# Side-chain mutations in a minibinder against a VanZ family protein

The target is a VanZ family protein from Planctomycetota. Its binding site is a largely hydrophobic surface formed by several helices, with loops and polar residues at the margins.

Target sequence: MSSQAKTVRLGLTILLSAYWLALFTATHIPYVPRELDLPGGDKSQHLVAYAGLAFLLALRQWYGSSPTWKRAWTVLGIVAVYGIVDELTQIPVGRTAEVLDWLADVAGAVGGLALLAGLRGALGRLTESHRDGAS

Starting design, a minibinder of 74 residues and three helices: DEFDEIVEDLLLGPGGRAISSFFSSFLSFLYRRYNNGDYDYDEIRKGFFFFFFALFAFLVFALLERLEELARRQ

Predicted complex (target, then binder):
Amino acid sequence: MSSQAKTVRLGLTILLSAYWLALFTATHIPYVPRELDLPGGDKSQHLVAYAGLAFLLALRQWYGSSPTWKRAWTVLGIVAVYGIVDELTQIPVGRTAEVLDWLADVAGAVGGLALLAGLRGALGRLTESHRDGAS
Amino acid sequence: DEFDEIVEDLLLGPGGRAISSFFSSFLSFLYRRYNNGDYDYDEIRKGFFFFFFALFAFLVFALLERLEELARRQ
Repeated sequence: MSSQAKTVRLGLTILLSAYWLALFTATHIPYVPRELDLPGGDKSQHLVAYAGLAFLLALRQWYGSSPTWKRAWTVLGIVAVYGIVDELTQIPVGRTAEVLDWLADVAGAVGGLALLAGLRGALGRLTESHRDGAS
Repeated sequence: DEFDEIVEDLLLGPGGRAISSFFSSFLSFLYRRYNNGDYDYDEIRKGFFFFFFALFAFLVFALLERLEELARRQ
């Protein structure tokens, strides 16, 4: 792996780590029961945050590699397990662990993975369409 | 691989500086809350949500822009 590739992979790792720390912090902010002001309430925060997490994790893990079903399942598994741990560790902070929150986490993760895979698929179609089949 | 090149261009170019700016702005937001003694948890939660959304949207649009550039140059 080239020196540039090592630098980019380190940057992706730093970005992922910083994002993941922010996510943990956000899910452990003390919660006062009242009407939520966010679009889609608390569930939209779970959905967006975990979509970003899965997107960044896959971006880092797939950099320099081909996406495969095994790699996709690995990312989803890691994020889904983290989502369970994240929900359970909220209990000591005074928040509740909810199955619907975890389902939003997983749905977000699937969305983030699909988006990244779609972006890579779009690139593949673009490069294939410019293949030198006409000349 | 062409996708790896797009990721490299994003992180090593102006996109990497933009990402750093997103984090710096967010840390400034948190520091202002701490320094002013403002512990409104609803405002802090909204700040985290905006940060996640803005960063994620930026990454997606930045990658799309790079894809469009490659499409034009081919």

All structures and binding changes described here are computational predictions, not experimental observations. Each candidate is made from, and compared with, the best design so far. Mutated residues always belong to the binder.

## 1. Positions 3 and 46

Mutating phenylalanine 3 to leucine and lysine 46 to arginine gives a candidate far inferior by the score. No reliable binding arrangement is predicted. Phe3, in the first helix, had rested among target Leu59, Leu116, Arg120 and Leu123, whereas Lys46 had no lasting partner. Losing the broad aromatic ring is a plausible cause, but the mutations cannot be separated. Both are discarded.

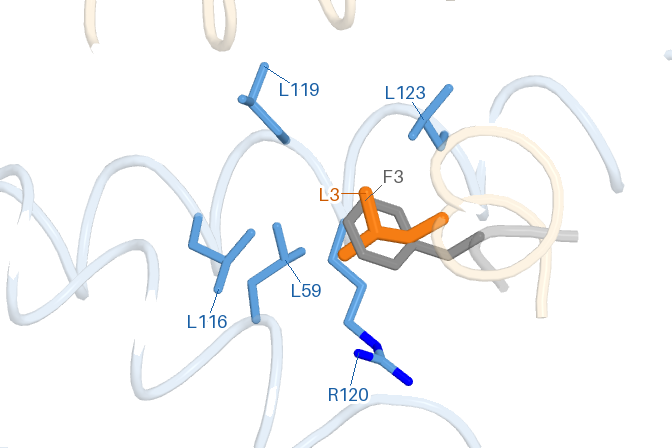
Phenylalanine 3 to leucine near target Leu59, Leu116, Arg120 and Leu123, with the old side chain gray, the new one orange and target residues blue. Here and below, any dashes link polar atoms that lie close in one sampled model; a bond that most other predictions lack is treated as absent in the text.

## 2. Positions 23 and 67

With phenylalanine 23 changed to tyrosine and leucine 67 to lysine, the score is essentially unchanged. In the second helix, Tyr23 retains target Leu15 and Ala18 and adds a hydrogen bond to the Leu15 backbone. In the third, Lys67 keeps target Leu123 but loses Leu119. The gain may offset the loss, or both may be minor. Neither mutation is kept.

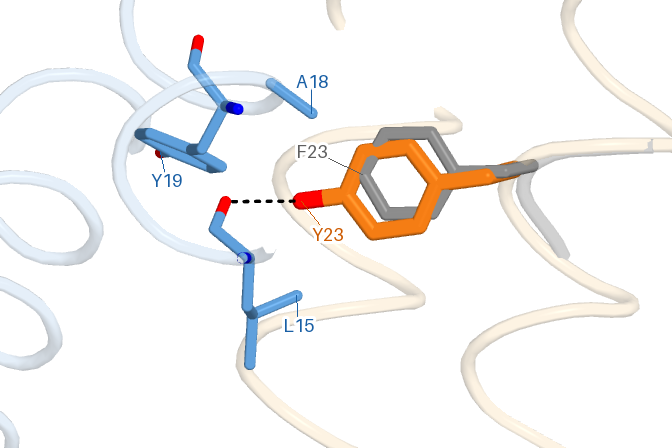
Phenylalanine 23 to tyrosine beside target Leu15, Ala18 and Tyr19.

## 3. Position 42

Aspartate 42 to glutamate leaves the design level by the score. The aspartate, early in the third helix, formed a salt bridge with target Arg34 but lay near the like charge of target Asp37. The longer glutamate only grazes Arg34, suggesting that this charged patch contributes little overall. Aspartate stays.

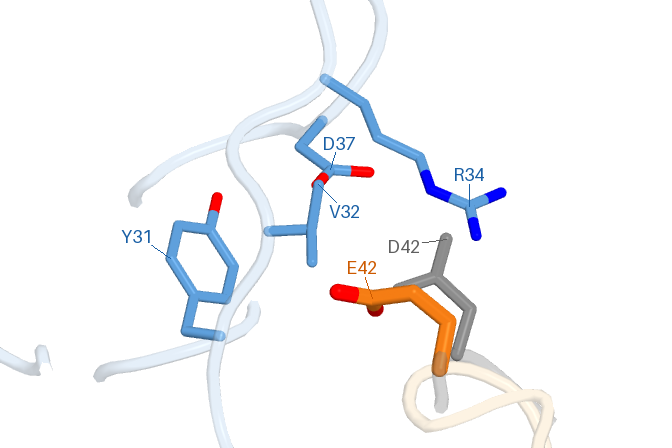
Aspartate 42 to glutamate near target Arg34 and Asp37.

## 4. Positions 2 and 52

The candidate carrying glutamate 2 to proline and phenylalanine 52 to leucine is superior by the score. Pro2 meets target Leu123 and Thr127 as the glutamate did, and proline generally suits the start of a helix. Leu52, midway along the third helix, keeps target Tyr19 and Leu23 but gives up Ala22, Ala26 and Ala49.

Meanwhile, binder Arg45 leaves target Tyr31 for Ile29, gaining a salt bridge to target Asp42 and a hydrogen bond to target Gln45. The smaller leucine may let the helix settle differently, although neither mutation is tested alone. Both are carried forward.

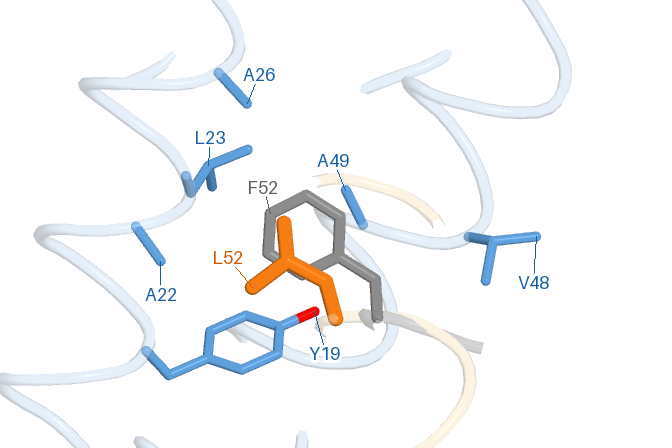
Phenylalanine 52 to leucine among target Tyr19, Ala22, Leu23, Ala26 and Ala49.

## 5. Position 11

Changing leucine 11 to tyrosine produces an inferior candidate by the score. The leucine, in the first helix, lay against target Val8 and Leu12; the tyrosine meets Gly11 instead. New contacts elsewhere do not compensate. A large ring with a polar tip probably fits this aliphatic patch less well, and leucine is retained.

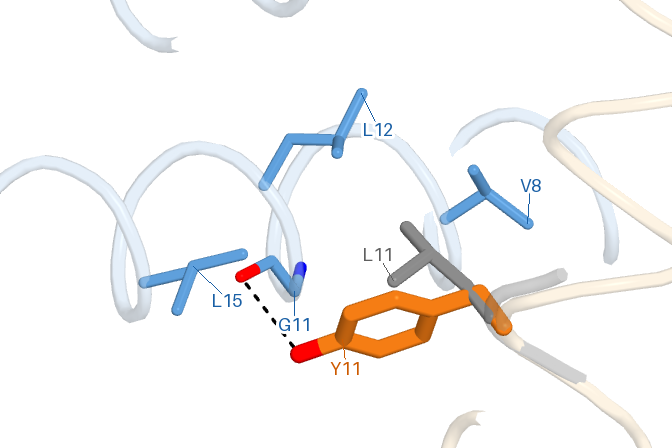
Leucine 11 to tyrosine beside target Val8, Gly11 and Leu12.

## 6. Position 56

Phenylalanine 56 to tyrosine makes no appreciable difference to the score. Either ring covers target Ala51, Gly52 and Phe55, where the small alanine and glycine leave room for a flat side chain. Tyrosine loses target Leu115, and its hydroxyl finds no hydrogen-bond partner on the target. The mutation is not adopted.

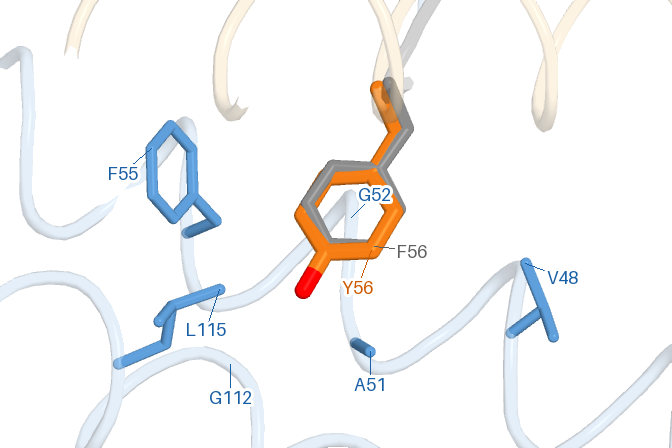
Phenylalanine 56 to tyrosine near target Ala51, Gly52, Phe55 and Leu115.

## 7. Positions 21 and 67

Serine 21 to glutamate, combined with leucine 67 to isoleucine, proves superior by the score. Neither residue at position 21 engages the target consistently, and Ile67 meets the same target Leu119 and Leu123 as its predecessor. Elsewhere, binder Phe3 gains target Leu119 and binder Leu55 gains target Leu15, while binder Val7 loses target Tyr63. A subtle repacking may be responsible, but the contacts do not single out either mutation. Both enter the best design so far.

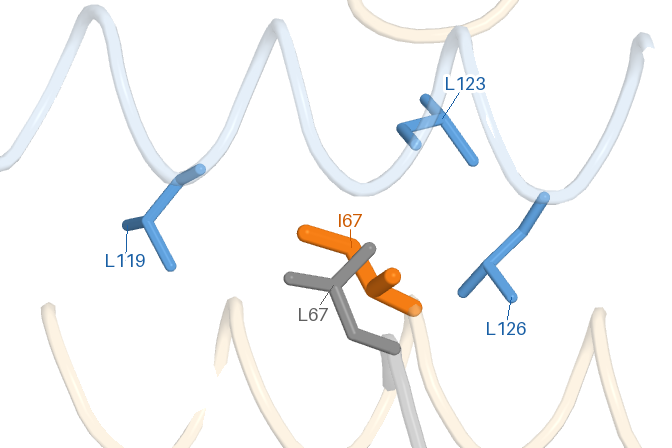
Leucine 67 to isoleucine beside target Leu119, Leu123 and Leu126.

## 8. Positions 44 and 63

When isoleucine 44 becomes arginine and leucine 63 becomes histidine, the result is far inferior by the score. The complex can no longer be modelled with confidence. Ile44 had only brushed target Ile29, whereas Leu63 sat against target Phe55 and Leu119. A polar histidine in that greasy environment is the likelier problem, though the arginine may contribute. Both are rejected.

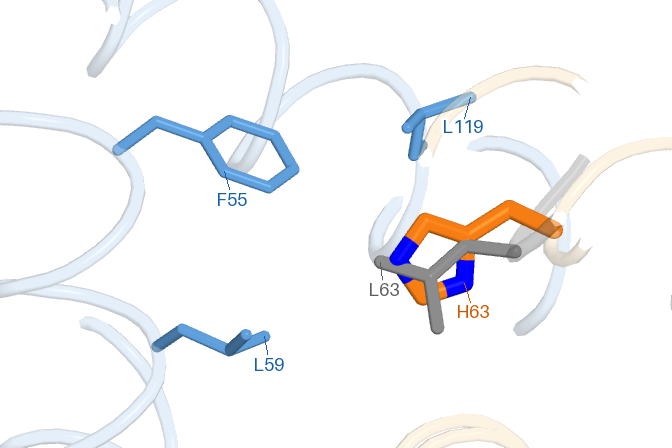
Leucine 63 to histidine near target Phe55, Leu59 and Leu119.

## 9. Position 55

By the score, leucine 55 to glutamine is inferior. The leucine, in the third helix, leaned on target Leu15, which the glutamine scarcely reaches. Since the side chains are similar in size, the likely cost is exchanging hydrocarbon for an amide that gains no hydrogen bond to the target. Leucine remains.

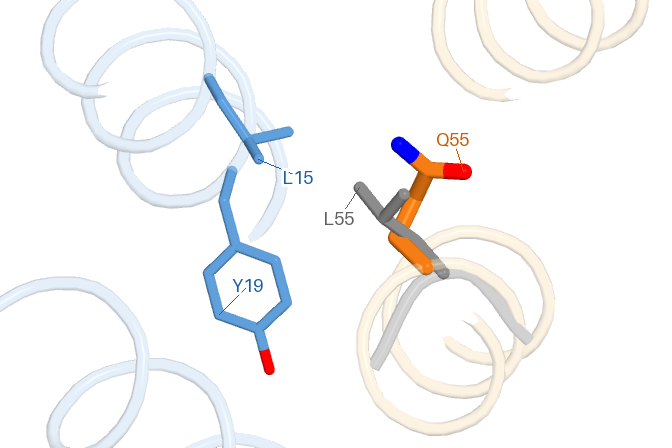
Leucine 55 to glutamine beside target Leu15 and Tyr19.

## 10. Positions 12 and 48

Leucine 12 to alanine together with phenylalanine 48 to leucine yields a far inferior score. Ala12 no longer reaches target Gln4 and Val8. Leu48 keeps target Thr25, Ala26 and Ile29 but loses Ala22. Both mutations remove hydrophobic surface, at well-separated parts of the interface, and either or both could explain the decline. Neither is carried forward.

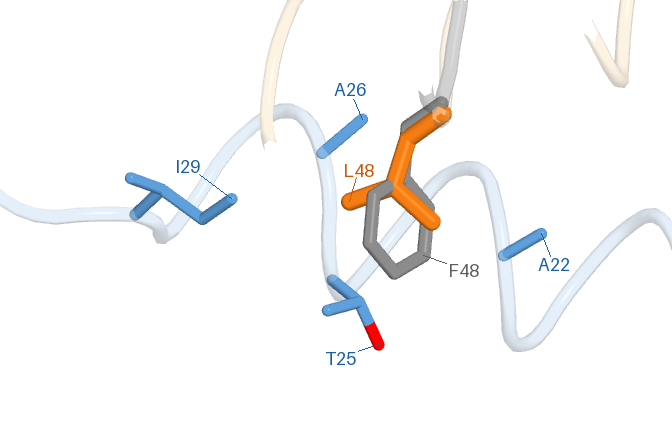
Phenylalanine 48 to leucine near target Ala22, Thr25, Ala26 and Ile29.

## 11. Positions 4 and 41

The pairing of aspartate 4 to methionine with tyrosine 41 to glutamate is inferior by the score. Met4 stays near target Tyr63 and Gly64 but cannot reproduce the aspartate's hydrogen bond to the Gly64 backbone. Glu41 still meets target Ile29 and Pro30, now placing a charge beside these nonpolar loop residues. Either effect could be costly, and both mutations are dropped.

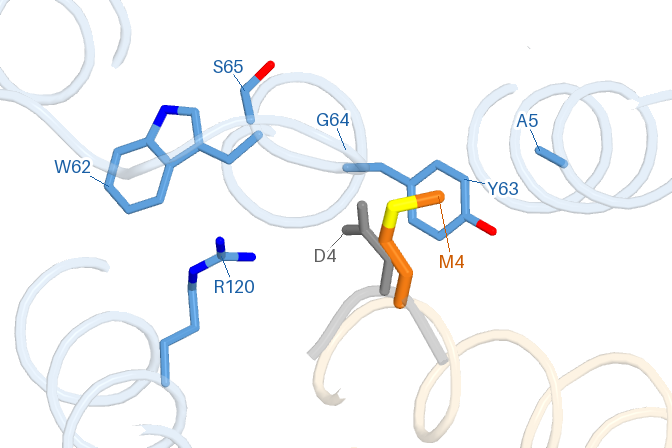
Aspartate 4 to methionine near target Tyr63, Gly64 and Ser65.

## 12. Positions 3 and 6

Mutating phenylalanine 3 to methionine and isoleucine 6 to valine gives a comparable score. Met3 keeps target Arg120 and Leu123 but loses Leu116 and Leu119. Val6 sits more firmly against Leu123, and binder Val7 gains target Leu59 and Tyr63, perhaps compensating. An aromatic ring at position 3 is therefore not indispensable in this setting, despite the result of the first candidate. Neither mutation is retained.

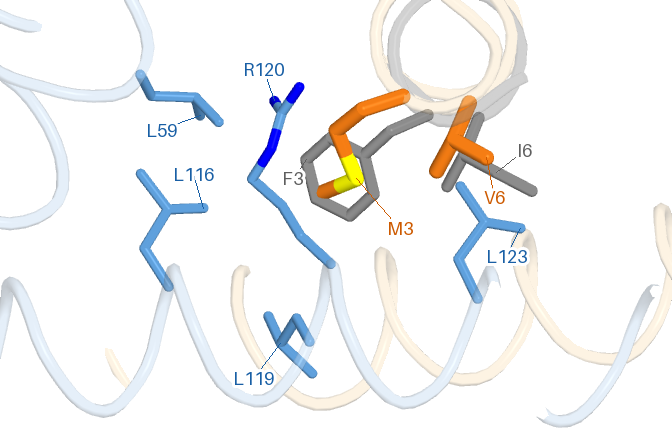
Phenylalanine 3 to methionine and isoleucine 6 to valine near target Leu116, Leu119, Arg120 and Leu123.

## 13. Position 70

Replacing leucine 70 with tyrosine makes the design superior by the score. The leucine, near the end of the third helix, had no persistent contact with the target; the tyrosine reaches target Leu123. Its longer, broader side chain probably covers additional hydrophobic surface, outweighing the contacts lost between binder Leu55 and target Leu15 and between binder Gln74 and target His130. Tyr70 is carried forward.

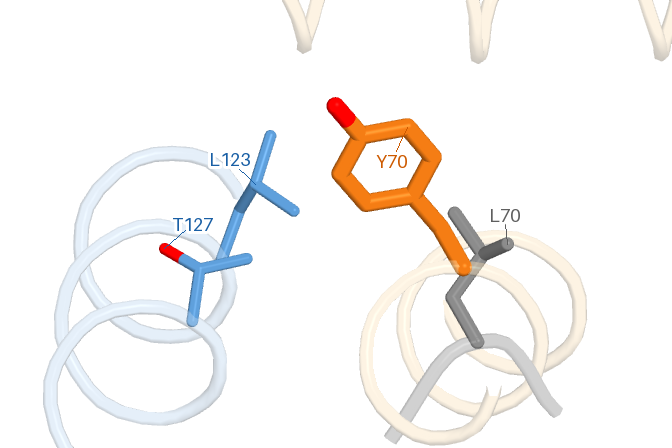
Leucine 70 to tyrosine beside target Leu123 and Thr127.

## 14. Positions 67 and 71

Isoleucine 67 to tyrosine with alanine 71 to serine is inferior by the score. Tyr67 adds target Ala122 to its contacts with Leu119 and Leu123, but binder Phe3 loses Leu119. Ser71 makes only glancing contact with target Leu126 and His130, against which the alanine had rested. Crowding by the ring or serine's polarity could be responsible. Both mutations are discarded.

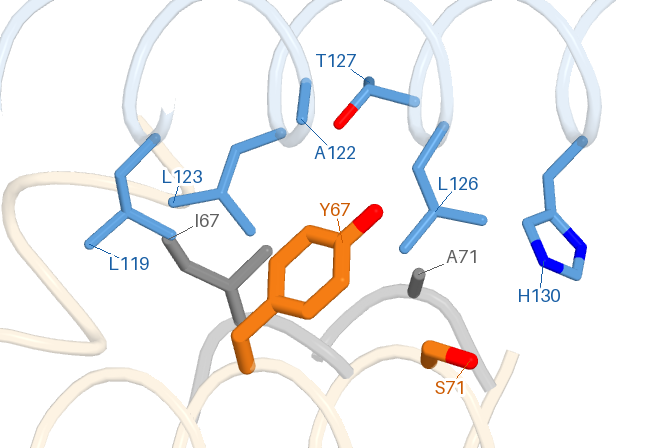
Isoleucine 67 to tyrosine and alanine 71 to serine near target Leu119, Ala122, Leu123, Leu126 and His130.

## 15. Positions 11 and 43

The score holds steady with leucine 11 to isoleucine and glutamate 43 to valine. Ile11 keeps target Leu12 and also meets Val8, while position 43 has no regular target partner in either form. Set beside the earlier tyrosine, this suggests that position 11 prefers a medium-sized aliphatic side chain. The best design so far is unchanged.

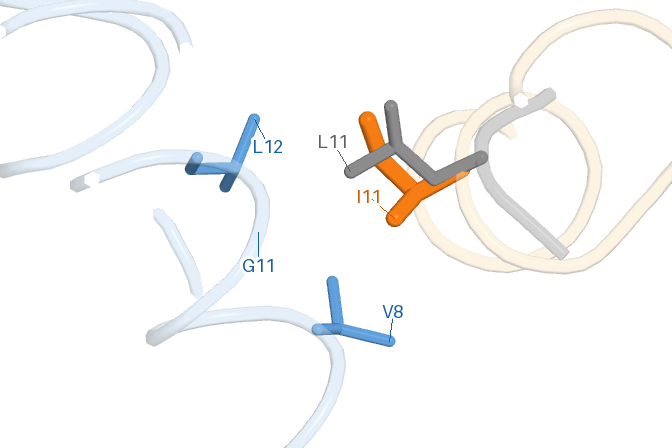
Leucine 11 to isoleucine beside target Val8, Gly11 and Leu12.

## 16. Positions 42 and 53

Aspartate 42 to tyrosine and phenylalanine 53 to isoleucine leave the candidate equivalent by the score. The aspartate by now only skims target Tyr31, whereas Tyr42 lies against target Arg34. Ile53 preserves the phenylalanine's contact with target Val48. Position 42 again appears permissive, and a smaller hydrophobic residue seems adequate at 53. Neither mutation is adopted.

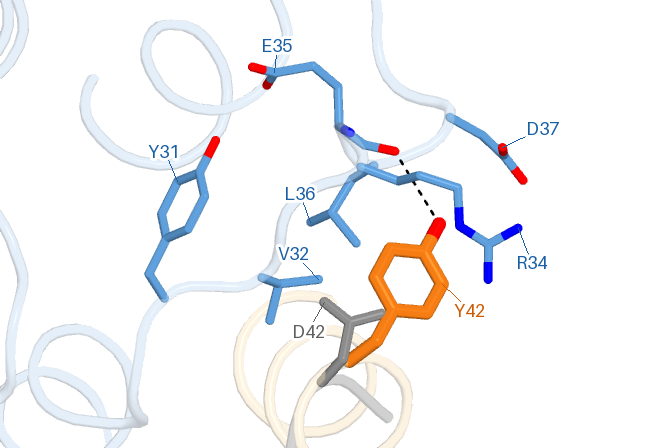
Aspartate 42 to tyrosine near target Tyr31, Arg34 and Asp37.

## 17. Position 41

Tyrosine 41 to proline is neutral by the score. Contact with target Ile29 and Pro30 becomes marginal, so the ring's packing there apparently matters little. The decline in candidate 11 thus more probably reflects the charge at position 41 or the mutation at position 4 than the missing ring. Tyrosine is kept.

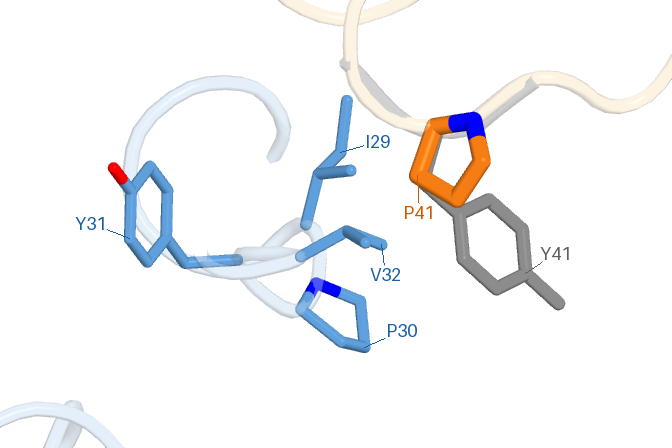
Tyrosine 41 to proline beside target Ile29, Pro30 and Tyr31.

## 18. Position 8

With glutamate 8 to alanine, the score is much the same. The glutamate, in the first helix, formed hydrogen bonds to target Gln4 and Tyr63 and lay against Val8; alanine hardly reaches these residues. The bonds may offer little net benefit because the same polar groups can also bond to water. Glutamate stays.

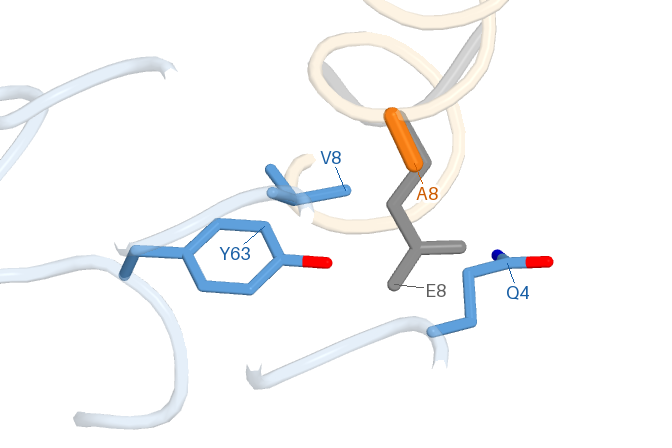
Glutamate 8 to alanine near target Gln4, Val8 and Tyr63.

## The resulting design

The best design overall is candidate 13, which is far superior to the start by the score and has a confidently predicted interface. It carries glutamate 2 to proline, serine 21 to glutamate, phenylalanine 52 to leucine, leucine 67 to isoleucine and leucine 70 to tyrosine.

Final sequence: DPFDEIVEDLLLGPGGRAISEFFSSFLSFLYRRYNNGDYDYDEIRKGFFFFLFALFAFLVFALLERIEEYARRQ

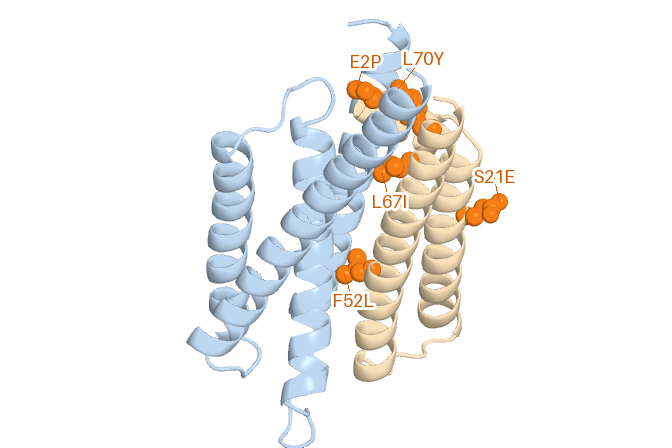
The final complex, with the target pale blue, the binder pale orange and side chains that differ from the start as orange spheres.

## What the target asks of a binder

The predictions favor a long hydrophobic face on the binder's third helix. Binder Phe48 and Leu52 cover the target stretch from Tyr19 to Ile29, and an aromatic at 56 and Leu63 meet target Phe55. Ile67 and Tyr70 converge on target Leu123, with small, nonpolar Ala71 beside target Leu126. The first helix contributes a large hydrophobic residue at 3 and aliphatic residues at 11 and 12. Tyrosine at 70, leucine at 55 and leucine over tyrosine at 11 have the clearest support, since each was examined alone.

Among polar contacts, the favored design holds binder Asp4 against the target Gly64 backbone and binder Arg45 against target Asp42, although neither contribution is isolated. Binder positions 8 and 42 appear tolerant, and 41 needs no ring.

The predictions disfavor glutamine at binder position 55 and tyrosine at 11. Paired mutations also argue, less decisively, against leucine at 3, histidine at 63, smaller residues at 12 and 48, and tyrosine at 67 with serine at 71. Overall, predicted binding appears to depend more on well-fitted hydrophobic side chains than on the number of contacts.